The target is a copper-binding metallochaperone from Cyanophyceae.

Target sequence: MEFTITVPTIACEVCGQTITKAIQNHDQKAQVAVDIPSKVVSIQTTLSETALKNIITEAGHTPA

Starting antibody Fv, numbered sequentially along each chain: VH: QVQLQQSGPRLVRPSQTLSLTCAISGDSVTKTVALWNWIRQSPSRGLEWLGYTIYIDKWQNDYAVSVKSRITVNPDTSRNQFTLQLNSVTPEDTALYYCARWYGAGPFDYWGQGTLVTVSS VL: QSALTQPASVSGSPGQSITISCTGTSSNVGYVDAVSWYQQHPDKAPKVLLYYVNKRISGVSSRFSGSKSGNTASLTISGLQAEDQADYHCSSLTSTDEVVFGGGTKLTVL

Modelled complex:
């Protein structure tokens, strides 16, 4: 399944990397792309959207 | 609760290497979403970010342009700490040095107690 | 010489409100909303009050509030108290992923 999640707290390259790693710790095969200017995370994963938002929150970011 | 405890020499001679250590309790230096930083403070320049280390599948670093040629920040996972190494110091490197954690989107939420380092003959 | 400009000092009486400005450029304060404010009492490490312009750290009084317009961020302290006497520092991420700080503001409570 494919998701797009807006994360307004994304501000830099390392933010994208930490979010990507946090998701991949729960689904190692997840494909994650972070667009810093738009603050959008695009995810191909078997995880639910609720699970993704919880993972991003635990990583210290705020999903919309 | 996270605590950062600093240690290291307080006097360093010009041209030598400044080395400081930050021991972490209540957290892990390998915590994926945490950047482990060094910041210094002087009357002339105020607070100045120096650089960090972070673990994301491997150790990664980023350093301020002003010190990039002289600085290294190293983790030590066995002791749950990280170090600052600043080479070729001059009296302009005299400052109060802090370690600090940057978590997720920021800010610097935990700071060490500070170490005043004097660079003089 | 600091990347962000703050007034060197501000003062106020107990119960009043004061505002501390932090002016940068489109490459830092105007770039993204990653602006934070730190309080520093004498001989103490800085302590974060606000991050992302206006988000308070847990346990920080609602007397502290933040805002941003263009290249200028502001910290407002309402209901000023004696213990608010301290140095205040702003910080911002830059477009090159560095962190820069203001020169600091000494707040005196008269």

Every structure and outcome described here is a computational prediction about the interface, and none is a laboratory measurement.

## Candidate 1: VH L35W

VH L35, in CDR-H1, rests against V14 on a target helix, and L35W replaces it with a broad indole ring. The candidate is a far poorer predicted binder than the starting design, which remains the baseline. No reliable arrangement of the complex emerges, so the tryptophan's contacts are unknown. A plausible reading is that the space beside target V14 admits a leucine but not a larger, rigid side chain.

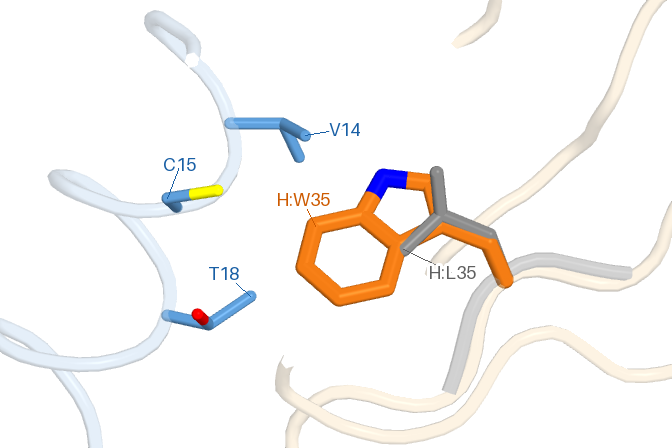
VH L35W is laid onto the baseline's pose near target V14, C15 and T18, with the old side chain gray, the new one orange and target residues blue. Here and below, any dashes link polar atoms that lie close in one sampled model; only those that persist from model to model count as bonds in the text.

## Candidate 2: VL Y52R

In CDR-L2, VL Y52 lies against target T9 and forms a hydrogen bond with its backbone. Y52R exchanges the ring for a flexible, positively charged side chain. This substitution is predicted to weaken binding greatly, and the Fv can no longer be placed with confidence. Arginine can donate hydrogen bonds too, so the likelier problem is the loss of a flat aromatic face against the target loop, or the added charge.

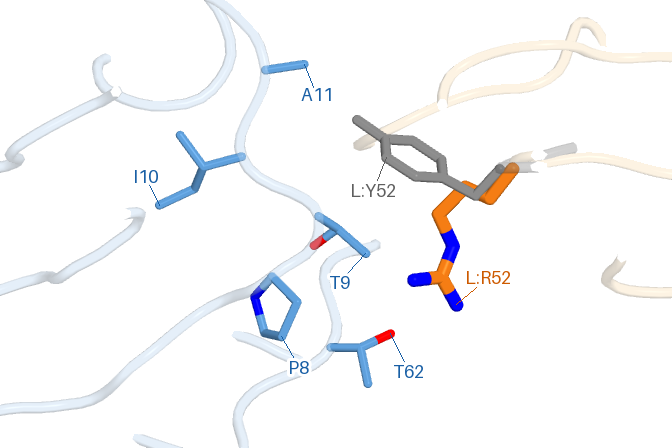
VL Y52R is shown with target P8, T9, I10, A11 and T62.

## Candidate 3: VH Q60Y

The Q60Y substitution puts a tyrosine in CDR-H2, where VH Q60 forms a hydrogen bond with target Q17. In silico, the candidate underperforms the baseline by a wide margin. Its binding geometry is unresolved. Glutamine offers a donor and an acceptor on a flexible arm, whereas tyrosine holds its hydroxyl at the end of a stiff ring and probably cannot meet the same partner.

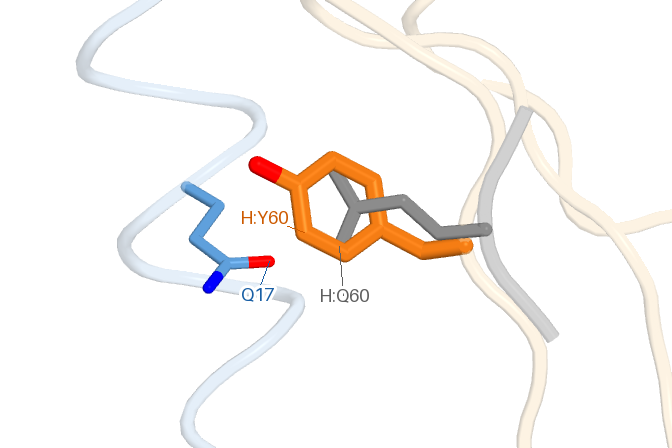
VH Q60Y appears beside target Q17.

## Candidate 4: VH Y103S and A105L

Two CDR-H3 residues change together through Y103S and A105L. VH Y103 hydrogen-bonds to the backbone of target E58 and covers target A59 and G60. VH A105 sits against target T9 and H61, and its backbone bonds to that of target G60.

The pair is computed to be highly unfavorable and yields no dependable model of the complex. Serine may give up the aromatic packing, while leucine may crowd a close approach between the backbones. Their separate effects cannot be assigned.

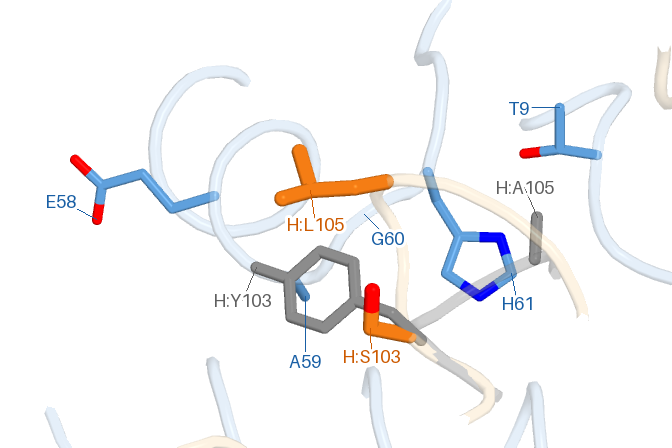
VH Y103S and A105L are laid onto the baseline's pose near target T9, E58, A59, G60 and H61.

## Candidate 5: VL D97E

VL D97, in CDR-L3, touches target C12. D97E keeps the negative charge and lengthens the side chain by one methylene group. The substitution is predicted to strengthen binding, and this candidate becomes the baseline.

The glutamate retains the contact with target C12 and adds a hydrogen bond to the backbone of target E13. Elsewhere, VH L35 loses its contact with target V14. The extra length probably lets the carboxylate reach a backbone amide that lies just beyond an aspartate.

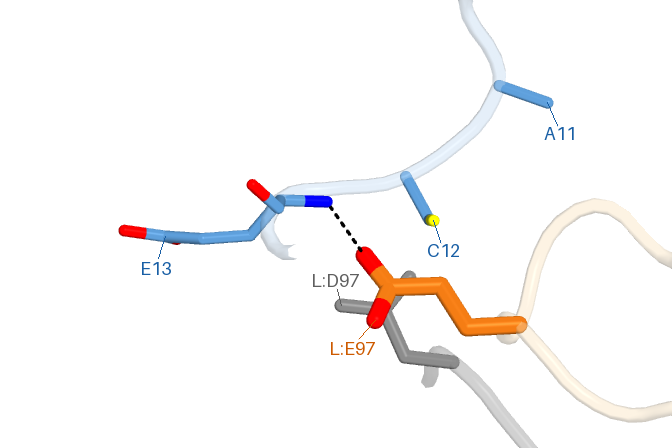
VL D97E is shown with target A11, C12 and E13.

## Candidate 6: VH G104F and VL E97Y

VH G104, in CDR-H3, only grazes target A59, G60 and H61. G104F gives it a phenyl ring, while VL E97Y replaces the glutamate that engages target C12 and E13. Together they are predicted to diminish binding sharply.

The position of the Fv becomes uncertain. Glycine may be needed where CDR-H3 runs close to the target, and tyrosine removes the carboxylate that reaches the target backbone. Either change could contribute.

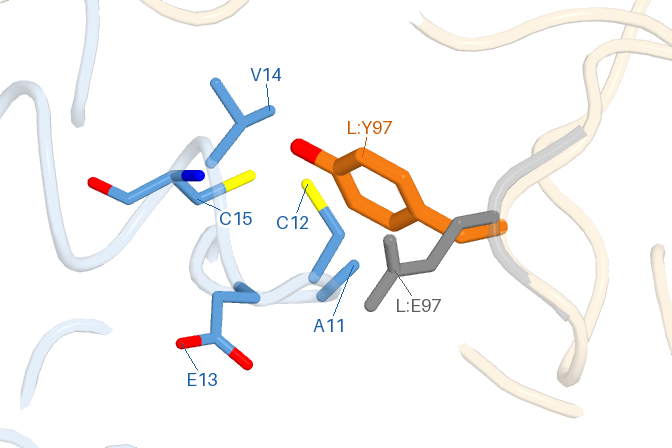
VL E97Y is laid onto the baseline's pose near target A11, C12, E13, V14 and C15.

## Candidate 7: VL Y52W

In the current baseline, VL Y52 still leans on target T9, though without the hydrogen bond seen at the start. Y52W enlarges its aromatic system. The result is a better predicted binder, and the substitution is carried forward with VL D97E.

Tryptophan likewise lies against target T9. VH L35 regains its contact with target V14, and VL L93 loses its packing against target A11. These contacts do not clearly explain the gain, although a broader ring may cover the loop more fully. A preference for aromatic surface would also fit the result with arginine.

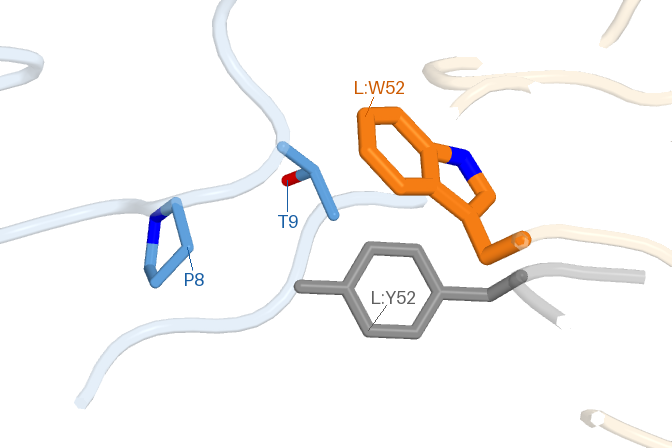
VL Y52W appears beside target P8 and T9.

## Candidate 8: VH V33F and VL E97Y

V33F enlarges VH V33, a CDR-H1 residue in contact with target A59. It is paired with VL E97Y, which again replaces the glutamate at target C12 and E13. This candidate underperforms in silico, and the baseline stands.

The phenylalanine reaches target T18, A22 and A59. The tyrosine touches target A11 and C12 but lacks the hydrogen bond to E13. VH Y103 gains contact with target A59 and VL Y31 bonds to the backbone of target A11, while VH L35 and I56 lose contact with target V14 and T18, respectively. The added contacts apparently fail to repay the losses, though neither substitution is isolated.

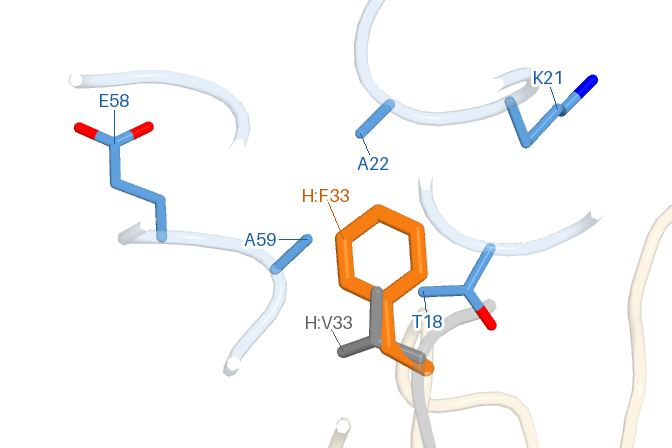
VH V33F is shown with target T18, K21, A22, E58 and A59.

## Candidate 9: VL L93D

VL L93, in CDR-L3, now makes only glancing contact with target A11. L93D substitutes a carboxylate for its hydrocarbon tip. The change is computed to be strongly unfavorable.

Aspartate touches target A11 just as lightly, so direct contacts do not account for the result. One possibility is that a charge is costly in this partly sheltered spot, or that leucine helps hold the loop in shape.

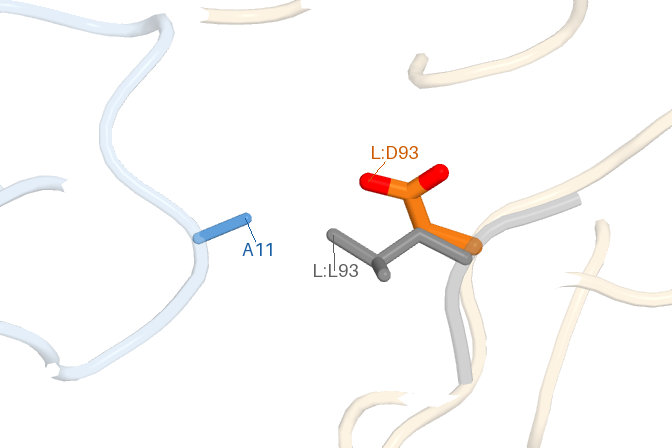
VL L93D appears beside target A11.

## Candidate 10: VH T32L and V33S

In CDR-H1, VH T32 touches target K21 and VH V33 touches target A59. T32L makes the first larger and nonpolar, and V33S makes the second smaller and polar. The pair is predicted to boost binding substantially, and both substitutions join the baseline.

Leucine spreads across target T18, K21 and A22. Serine stays against target A59 and adds a hydrogen bond to its backbone. VH Y103 also gains contact with target A59, while VH L35 and I56 part from target V14 and T18, respectively. Better filling of the helix surface and a new polar anchor are both plausible causes, and the credit belongs to the pair.

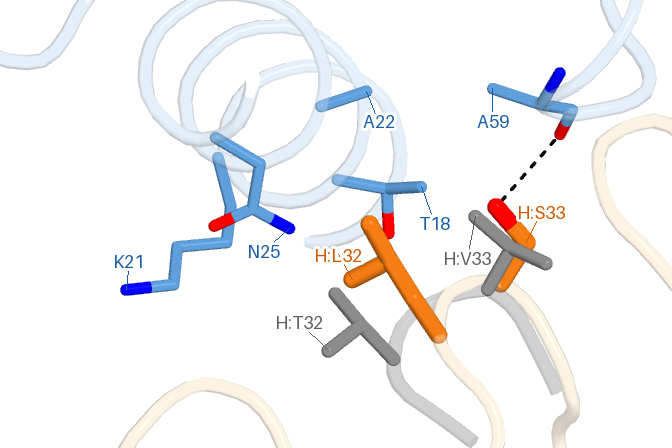
VH T32L and V33S are shown with target T18, K21, A22, N25 and A59.

## Candidate 11: VH L32W

L32W places a still larger side chain where VH L32 meets target T18, K21 and A22. Relative to the baseline, this is a much poorer predicted binder.

Tryptophan keeps those neighbors, extends to target A59 and forms a hydrogen bond with the backbone of target T18. VH S33 and I56 also come into contact with target T18. However, VH D57 loses its packing against target K21, as does VH Y103 against target A59. The indole seems to win its own contacts by unsettling the surrounding fit.

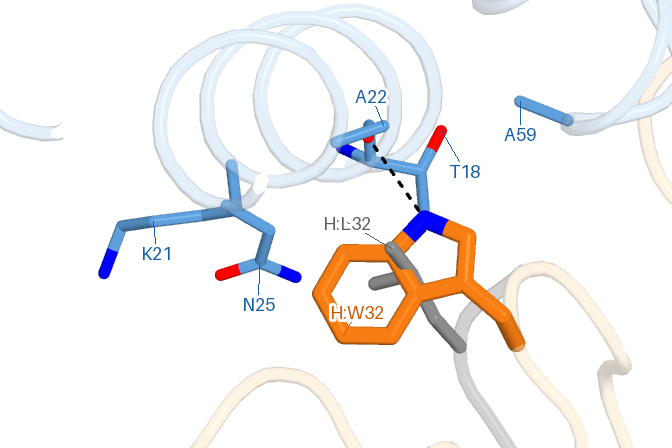
VH L32W is shown among target T18, K21, A22, N25 and A59.

## Candidate 12: VH I56E

VH I56, in CDR-H2, lies along target Q17 and K21, and I56E introduces a negative charge there. Binding is predicted to weaken markedly, with no trustworthy geometry for the complex.

Although a lysine is nearby, target K21 already has a salt-bridge partner in VH D57. Isoleucine probably serves to cover the aliphatic stems of the target side chains. Glutamate would do this poorly and would put two acids side by side.

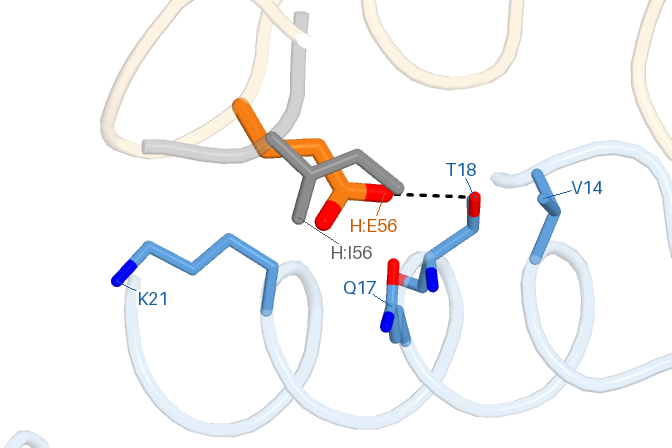
VH I56E appears with target V14, Q17, T18 and K21.

## Candidate 13: VH L32N and A105S

L32N puts an amide where VH L32 contacts target T18, K21 and A22. A105S adds a hydroxyl to VH A105, which adjoins target T9 and H61 and bonds to the backbone of target G60. The combination is computed to be unfavorable.

Asparagine bonds to the backbone of target T18 and still touches K21, but gives up the packing against T18 and A22. Serine preserves the alanine's contacts and adds another hydrogen bond to target G60, and VH S33 and I56 gain contact with target T18. The new bonds may not compensate for lost nonpolar packing and the cost of removing water from polar groups, although the two effects are not separated.

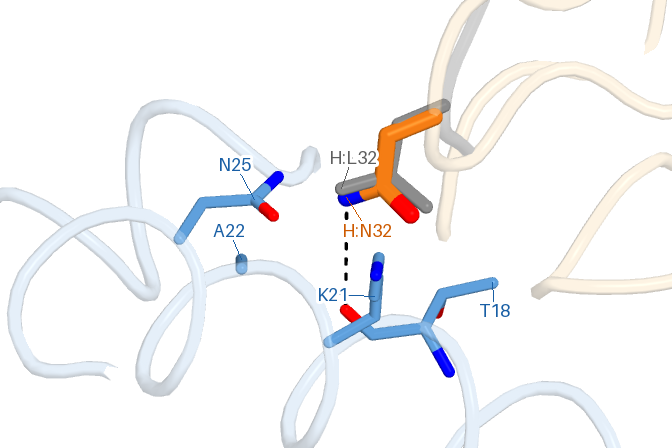
VH L32N is shown with target T18, K21, A22 and N25.

## Candidate 14: VH I56V and Y103E

I56V trims one carbon from VH I56, beside target Q17 and K21. Y103E replaces the VH tyrosine that bonds to the backbone of target E58 and covers A59 and G60. The candidate underperforms severely in silico.

Valine keeps target Q17 but no longer reaches K21, and glutamate makes no persistent contact with the target. The hydrogen bond from VH S33 to target A59 also disappears. Loss of the ring, repulsion from target E58 and the shorter reach of valine could all contribute.

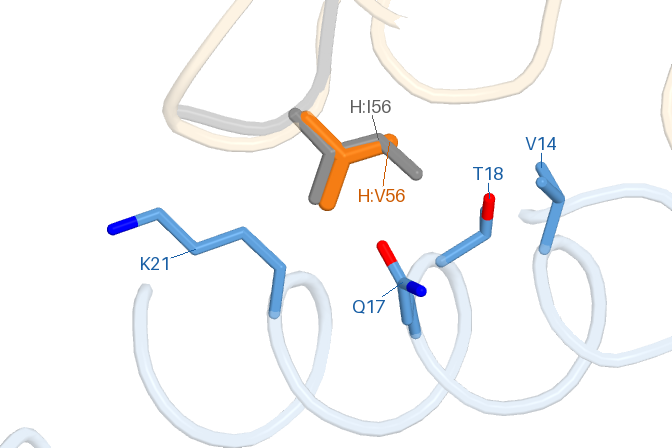
VH I56V appears with target V14, Q17, T18 and K21.

## Candidate 15: VL T94S

VL T94, in CDR-L3, has no lasting contact with the target, and T94S removes its methyl group. Predicted binding is essentially unchanged, so the baseline keeps threonine. Serine does not engage the target either, which is consistent with a conservative change outside the contact surface.

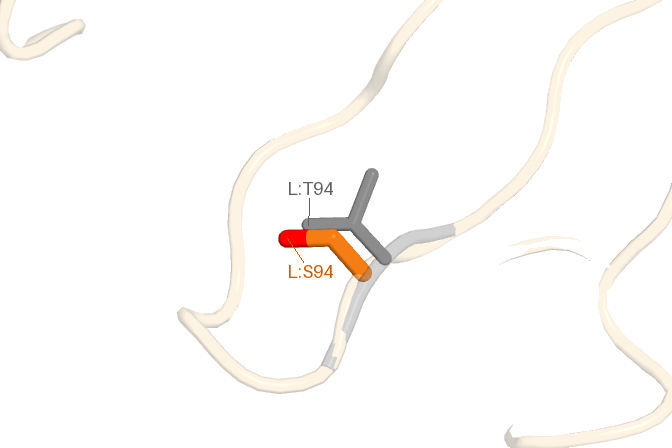
VL T94S is shown with no target residue close enough to be drawn.

## The final design

The best design of the series is candidate 10, which carries VH T32L and V33S together with VL Y52W and D97E. It is a far better predicted binder than the starting Fv, and its interface is modelled with confidence.

Final sequence: VH: QVQLQQSGPRLVRPSQTLSLTCAISGDSVTKLSALWNWIRQSPSRGLEWLGYTIYIDKWQNDYAVSVKSRITVNPDTSRNQFTLQLNSVTPEDTALYYCARWYGAGPFDYWGQGTLVTVSS VL: QSALTQPASVSGSPGQSITISCTGTSSNVGYVDAVSWYQQHPDKAPKVLLYWVNKRISGVSSRFSGSKSGNTASLTISGLQAEDQADYHCSSLTSTEEVVFGGGTKLTVL

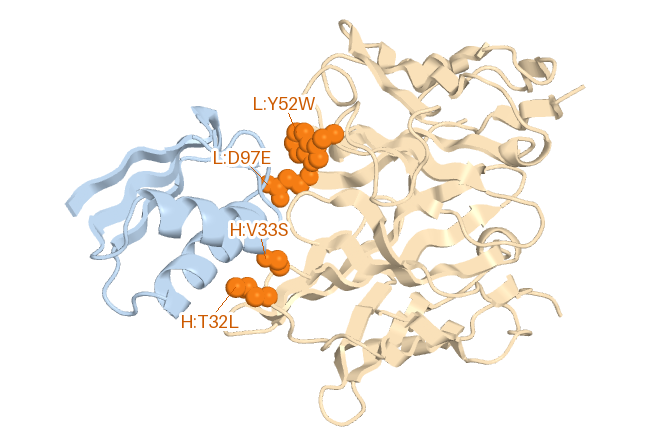
The whole final complex is shown with the target pale blue, the binder pale orange and the side chains that differ from the start as orange spheres.

Along the target's helical surface, the predictions favor medium-sized aliphatic side chains: VH L32 against target T18, K21 and A22, and VH I56 against target Q17 and K21. VH Q60 supplies an amide partner for target Q17. VH I54 against target V14 and the salt bridge from VH D57 to target K21 complete this patch, though neither position is varied.

Elsewhere, the favored residues largely engage the target's backbone. VL E97 has the length to reach target E13, VH S33 bonds to target A59, and VH Y103 bonds to target E58 while covering A59 and G60. Small residues at VH 104 and 105 appear to suit the close approach to target G60, and a broad aromatic ring at VL 52 suits target T9.

The predictions disfavor tryptophan at VH 32 or 35, tyrosine at VH 60, and the charged replacements tried at VH 56, VL 52 and VL 93. Candidates that give up VH Y103 or put tyrosine at VL 97 also fare poorly, though always alongside another substitution. Extra contacts alone are no guide: they tend to be favored when the side chain fits and the principal contacts around it survive.